A nanobody against a DUF2277 domain-containing protein from Nocardia

One phenylalanine stands out in the target site studied here. It sits on a helical surface among small alanines, with a valine and an isoleucine nearby and acidic side chains around it. Such a surface offers a binder two things: greasy area to cover and negative charge to answer. The target is a DUF2277 domain-containing protein from Nocardia, and the chain modelled may be one domain of it.

Target sequence: MGSNITLLRGLEPRATDQEIFAAAQEYVRKVGGLTGLSYVTKPAFDKAVAAVAEATTTLLAELPDHPIAATAEPPLRRSGDLV

The binder is a nanobody, a single antibody domain that reaches its target mainly through three loops, CDR1, CDR2 and CDR3.

Starting binder sequence: QVQLVESGGGLVQAGDSLRLSCAASGRTDGVRTMAWFRQAPGKEREFVAAIIWLFGSTYYADSVRGRFTISKDNAKNTVNLRMNSLKSEDTAIYYCAAGRSFSPEKAADPDNMAYWGQGTQVTVSS

Predicted starting complex, target first:
């Protein structure tokens, strides 16, 4: 519960731009060693966050959804789903 | 699909201020940037200003930096362009555009815009 860097694939409803952005910010802040932003660091921070958010959005769009456990499906769900 | 509607254009004198608005409606959940472009008579459409919706970061062409301010109103899904110290060179049709990229550099490129408004005329008399 403390980290925005978390599983975003397969959420219902799907991961929002806000969730992707929050993960990107946390990642960039951590690897950049940034506890705050300054006139010097903010432009680089913003550019990096945009790049990570873009790549993450692409990743989630191109990955298949979490598969239903392919080896096990509840019998009642299979019957109901085939209606 | 997003509809963009500009307003606020008109005829003004050099040195005056003018405020343009762009209202977005429809399925706006994929809109990540909003931008203003302009096209003067006989010229190519050029970038004016952009705002990255979630960041709130703003980006300006050099020709308008310090005179124009882009801002957003989340509650109304609108973007505004406040134009101060207008010059005759600012005469153009101003277009609102919306893009799907988080990238500031792509927000300045008209080829990366997914949606366009109809444009509003701004005329600055000298």

Residues are numbered sequentially along each chain, not by an antibody scheme. The phenylalanine is F21; the acids are D17, D46 and E54; the alanines are A50, A51 and A53. Structures and binding outcomes alike are computed, not measured. The starting binder is the first baseline, and the model does not place it reliably on the target, so its contacts cannot be read. Each mutant is compared with the baseline of the moment, which changes only when a mutant is predicted to do better.

The first mutant is P104->A, in CDR3 of the binder. It is predicted to associate with the target about as readily as the baseline, which stays. Proline stiffens a backbone and alanine relaxes it, but neither version has a dependable placement, so the contacts cannot say why the change is neutral.

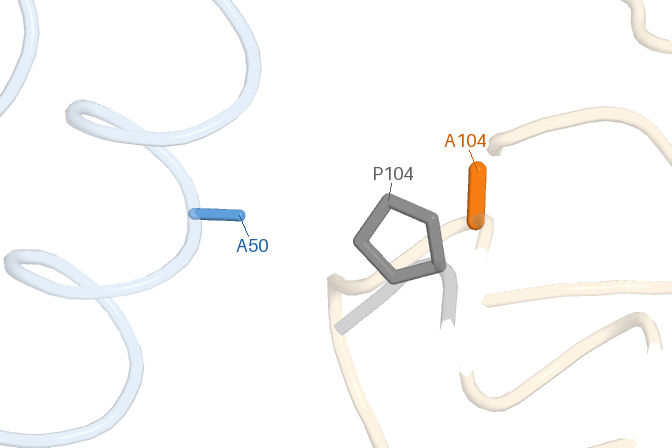
Close-up of the P104->A mutation in the binder, with the old side chain in gray, the new one in orange and target residue A50 in blue. Throughout, dashed lines are the polar contacts of just the one model drawn; some don't hold up in repeat predictions, and the text doesn't count them.

Next is F102->M, also in CDR3. With this mutation, the predicted association seems to deteriorate, and the baseline stays. Methionine keeps the greasy character of phenylalanine but loses the flat aromatic ring, which may be what matters. No reliable contacts exist on either side to test that.

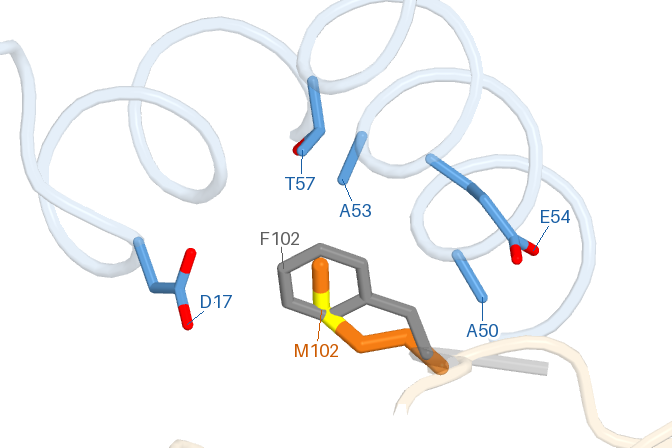
Close-up of F102->M in the binder, with target residues D17, A50, A53, E54 and T57.

The third mutant moves to CDR1, with R32->H. Evaluated for its effect on binding, it gets an unfavorable predicted call, and the baseline is kept. Arginine carries a full positive charge, while histidine is mostly neutral at ordinary pH, so weaker attraction to the acidic site is a plausible reason. The placement is still too uncertain to show a partner.

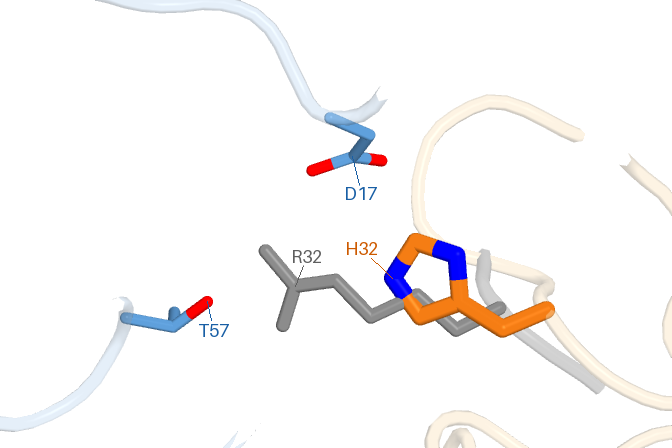
Close-up of R32->H in the binder, with target residues D17 and T57.

The same position then takes R32->G, which removes the side chain altogether. Predicted binding drops, and the baseline does not move. Glycine has neither charge nor reach, which fits the same inference about a lost positive charge, though again no trustworthy contact backs it.

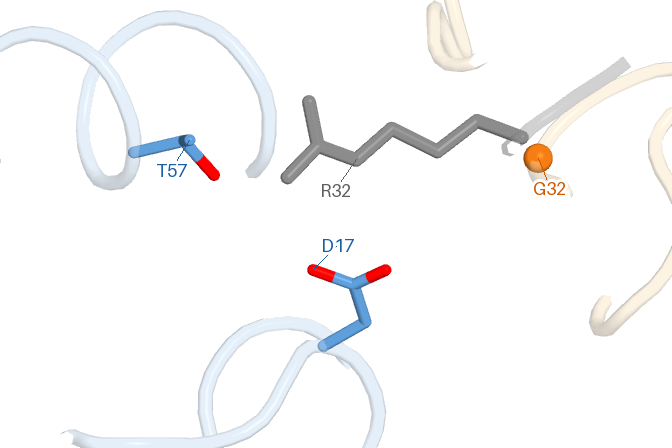
Close-up of R32->G in the binder, with target residues D17 and T57.

R100->K, early in CDR3, swaps one positive side chain for another. The mutant is expected to associate about as readily as the baseline, which stays. Since the charge is preserved, a neutral result is unsurprising, but the models give no contacts that would confirm a role for this residue.

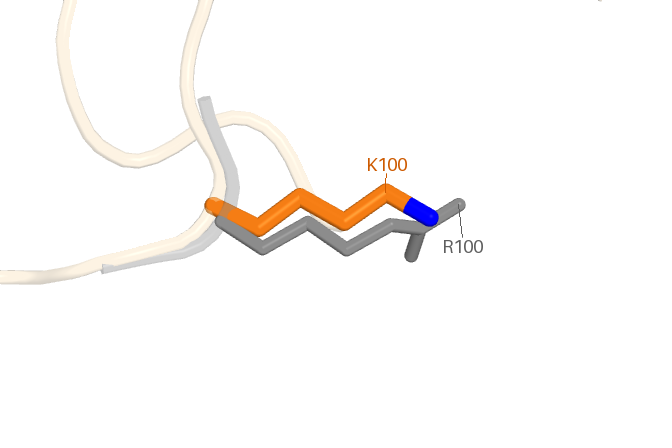
Close-up of R100->K in the binder, with the old side chain in gray and the new one in orange.

With S103->Y, a small polar side chain in CDR3 becomes a large aromatic one. The predicted association seems to hold at about the same level, and the baseline remains. The added bulk brings no visible gain, and without a settled placement the reason stays open.

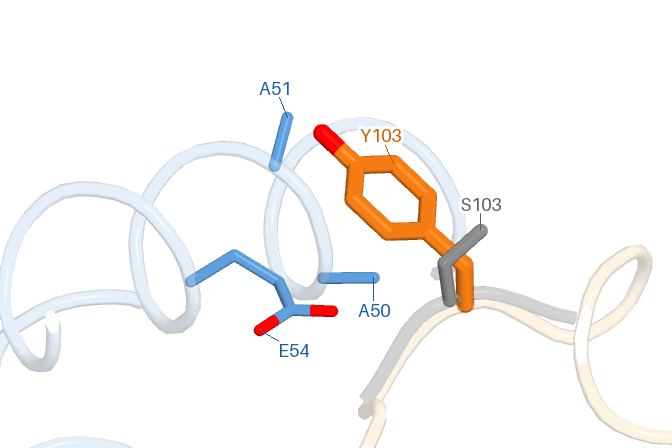
Close-up of S103->Y in the binder, with target residues A50, A51 and E54.

Position 102 returns with F102->W, one aromatic exchanged for a larger one. The predicted call is favorable, a plain improvement, and this mutant becomes the new baseline. The binder now has a readable placement. W102 lies against D17, F21, A50, A53 and E54 of the target, its backbone hydrogen-bonds to E54, and it makes a further hydrogen bond to T57. Tryptophan offers both a broad ring system and a polar N-H, which plausibly suits a surface that mixes greasy and polar groups. The old contacts of F102 are unknown, so the gain cannot be itemized.

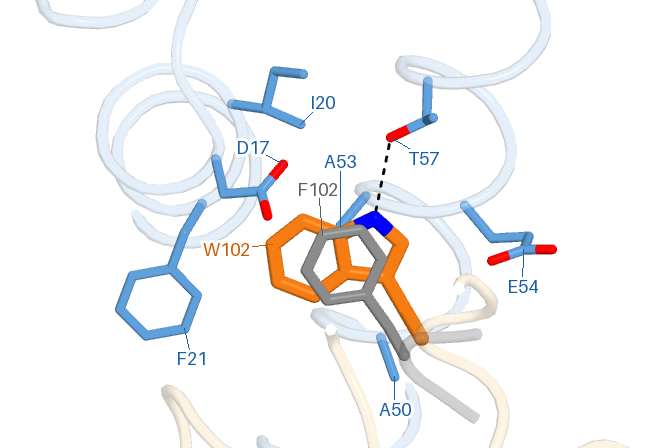
Close-up of F102->W in the binder, with target residues D17, I20, F21, A50, A53, E54 and T57.

On this baseline, F55->L changes a CDR2 residue. Predicted binding rises by a large margin, and the mutation is carried forward alongside F102->W. F55 rests on F21, V49 and A50 of the target; L55 keeps all three and adds contact with D46. The smaller, more flexible leucine may fit this greasy patch better than a rigid ring. One extra contact seems a thin explanation for so large an effect, so part of it remains unexplained.

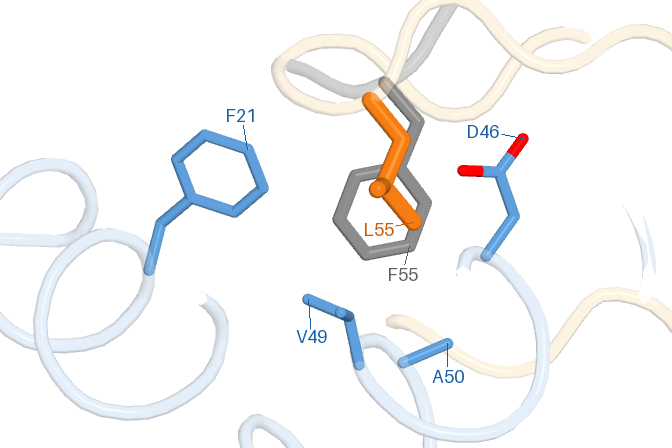
Close-up of F55->L in the binder, with target residues F21, D46, V49 and A50.

Now that contacts can be read, CDR1 is tried again with R32->S. This mutant is predicted to associate far less readily than the baseline, which stays. R32 lies against the target's D17 and forms a salt bridge with it. S32 hardly reaches D17, and the binder's own D29 now sits close to that same acid, negative beside negative. Loss of the charge pairing is the likely cause, perhaps made worse by the repulsion.

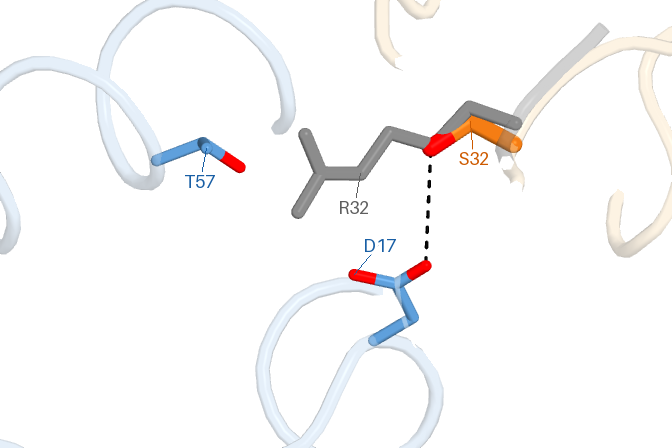
Close-up of R32->S in the binder, with target residues D17 and T57.

R32->G is also repeated on the improved baseline. With it, the predicted association seems to deteriorate badly, and the baseline is unchanged. The mutant loses its dependable placement, so only the old contacts can be read: the packing and salt bridge to D17. Glycine can supply neither through a side chain, which probably accounts for much of the fall.

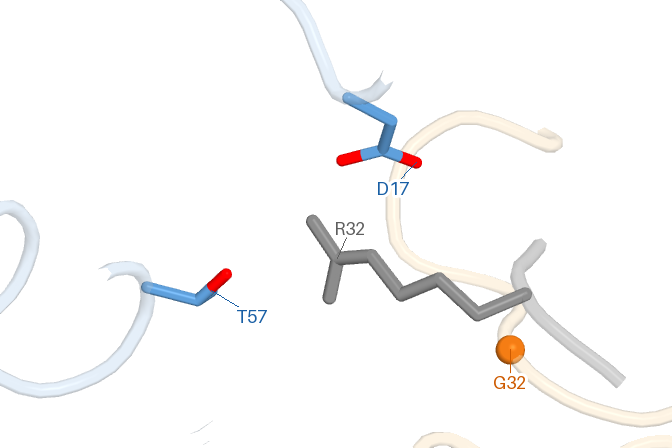
Close-up of R32->G in the binder, with target residues D17 and T57.

S103->L comes next, beside the tryptophan in CDR3. Its predicted effect is favorable, a plain gain, and it joins the two earlier mutations in the baseline. S103 has only marginal contact with the target's E54, whereas L103 lies against both A50 and E54. A greasy side chain beside an alanine is a sensible match, and the added cover may explain the gain.

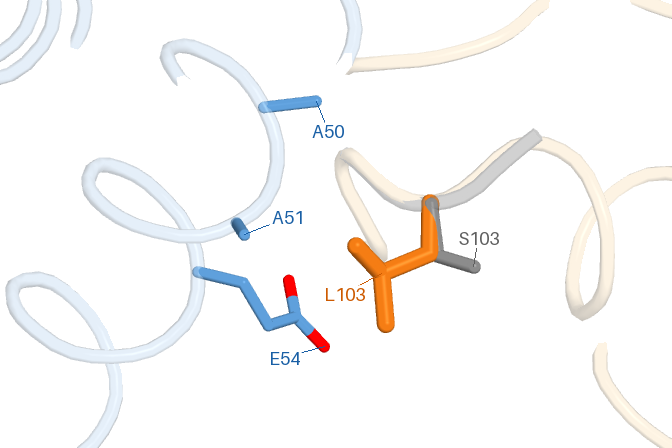
Close-up of S103->L in the binder, with target residues A50, A51 and E54.

L54->F enlarges a greasy CDR2 side chain. Predicted binding stays about level, and the baseline stands. Both L54 and F54 touch D17, Q18 and F21 of the target, so the unchanged set of neighbors agrees with the unchanged result. The aromatic ring appears to buy nothing extra here.

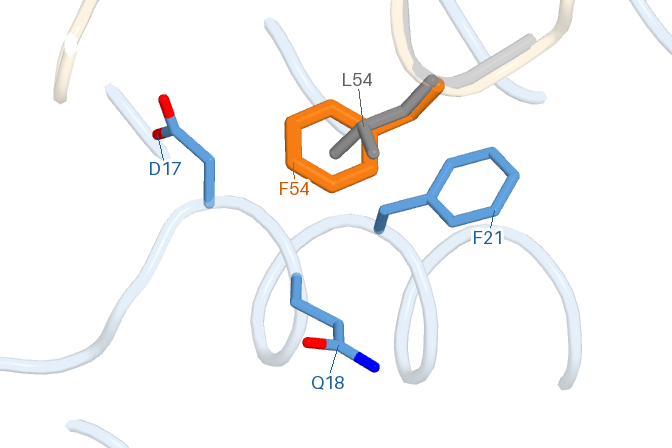
Close-up of L54->F in the binder, with target residues D17, Q18 and F21.

A108->M places a longer side chain farther along CDR3. The mutant is predicted to associate about as readily as the baseline, which is retained. Neither A108 nor M108 has a lasting contact with the target, so a neutral outcome is reasonable.

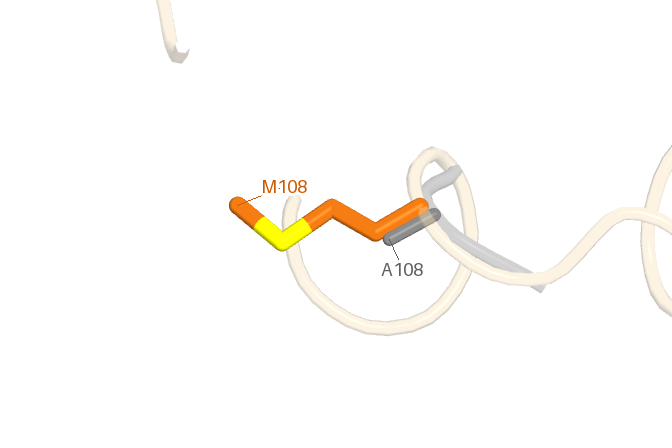
Close-up of A108->M in the binder, with the old side chain in gray and the new one in orange.

With W102->N, the tryptophan gives way to a small polar side chain. The predicted association seems to deteriorate sharply, and the baseline is kept. N102 still touches F21 and A50, keeps the backbone hydrogen bond to E54 and adds a side-chain one to the same residue. It loses the packing on D17, A53 and E54 and the hydrogen bond to T57. Nearby, R32 no longer packs on D17, nor L103 on A50. The lost aromatic surface probably outweighs the new polar contact.

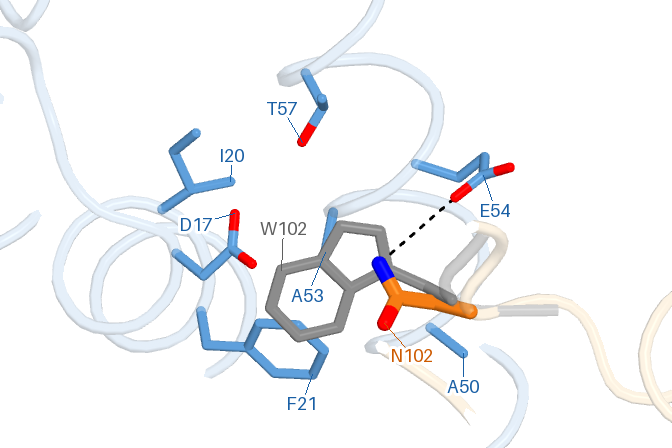
Close-up of W102->N in the binder, with target residues D17, I20, F21, A50, A53, E54 and T57.

S57->L, at the far side of CDR2, trades a small polar residue for a greasy one. The predicted call is unfavorable, and the baseline remains. S57 hydrogen-bonds to the target's D46; L57 merely lies against it, and L54 loses its contact with Q18. An acid is better answered by a polar partner than by leucine, which is a likely reason for the decline.

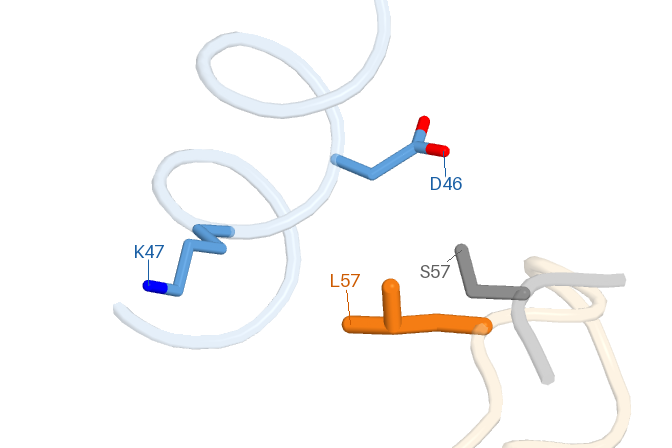
Close-up of S57->L in the binder, with target residues D46 and K47.

N112->S is a polar-to-polar change late in CDR3. Predicted binding stays about level, with no change of baseline. Neither N112 nor S112 holds a steady contact with the target, so the interface has little reason to respond.

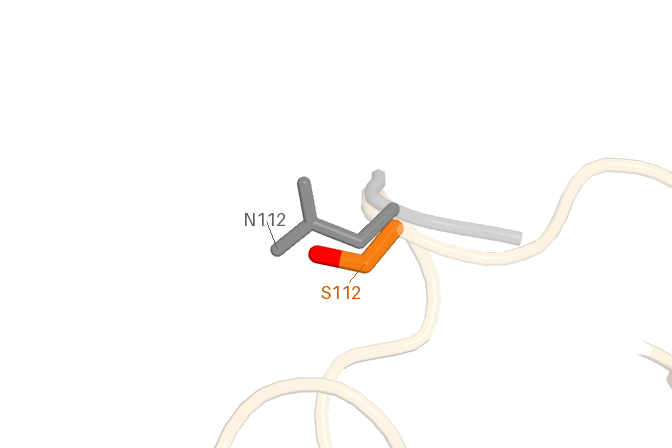
Close-up of N112->S in the binder, with the old side chain in gray and the new one in orange.

L55->K puts a positive charge where the baseline has leucine. The mutant is expected to associate less readily than the baseline, which stays. L55 covers F21, D46, V49 and A50; K55 keeps only F21 and comes close to the target's K42, positive beside positive. Lost greasy cover and repulsion both plausibly contribute. The nearby D46 does not rescue the change, as no salt bridge to it appears.

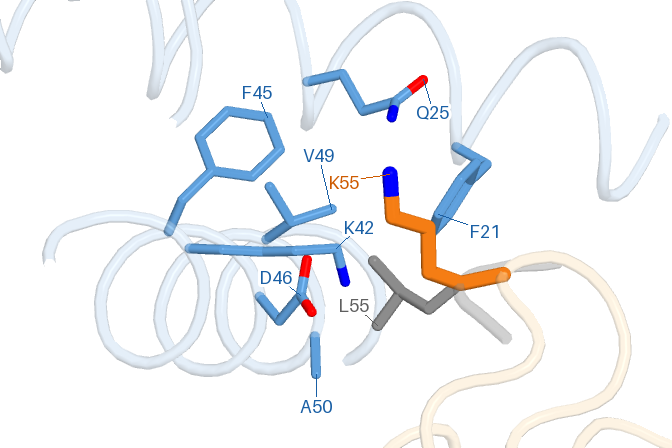
Close-up of L55->K in the binder, with target residues F21, Q25, K42, F45, D46, V49 and A50.

With L54->H, CDR2 receives a more polar ring. The predicted association seems to hold at about the same level, and the baseline stands. H54 touches the same D17, Q18 and F21 as L54 does, so the position seems to accept a polar ring as readily as a greasy one.

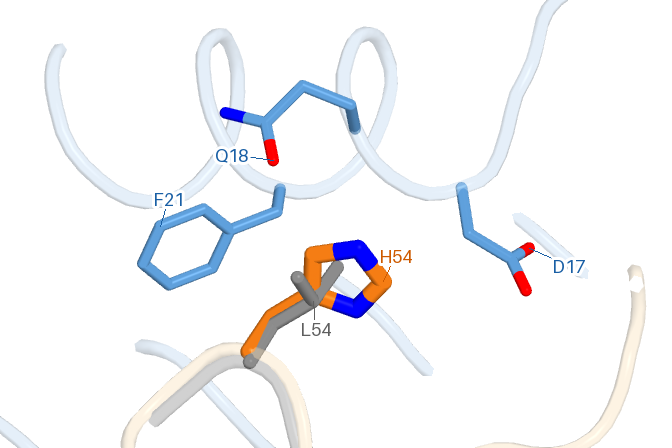
Close-up of L54->H in the binder, with target residues D17, Q18 and F21.

That is the last mutant. The best design overall carries F102->W/F55->L/S103->L and is predicted to bind far better than the starting binder.

Final binder sequence: QVQLVESGGGLVQAGDSLRLSCAASGRTDGVRTMAWFRQAPGKEREFVAAIIWLLGSTYYADSVRGRFTISKDNAKNTVNLRMNSLKSEDTAIYYCAAGRSWLPEKAADPDNMAYWGQGTQVTVSS

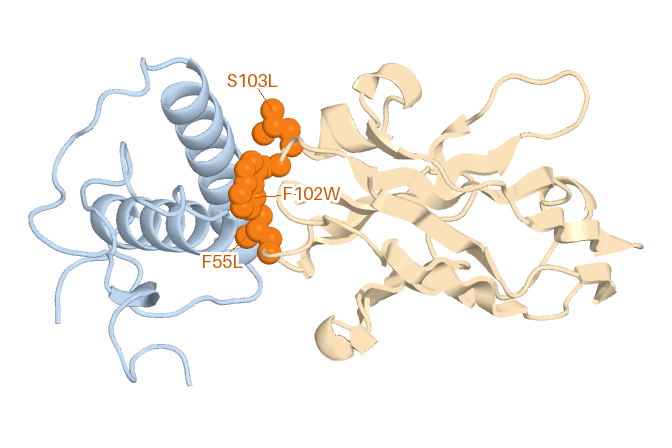
The whole final complex, with the target in pale blue, the binder in pale orange and the side chains that differ from the start as orange spheres.

For this target, the predictions favor a binder that covers F21 and the alanines around A50 while answering the acids at the edges. At position 102 they favor a large aromatic: tryptophan ranks above phenylalanine, and methionine and asparagine each fall below the aromatic they replace. At 55 they favor leucine over both phenylalanine and lysine, so a greasy side chain of moderate size looks best, and a positive charge near K42 is to be avoided. At 103 leucine helps, while tyrosine is neutral, though it was tried only on the starting binder, so the two are not strictly comparable.

Position 32 wants arginine to pair with D17; histidine, serine and glycine are all predicted to cost binding. Position 57 favors a small polar side chain that can hydrogen-bond to D46, not leucine. Position 54 needs a side chain that reaches D17, Q18 and F21, but leucine, phenylalanine and histidine all serve about equally. G30, through its backbone to D17, and S101, to E54, add hydrogen bonds in the final model; neither was varied, so their importance is untested. Changes at 108 and 112, away from the target, are predicted to matter little.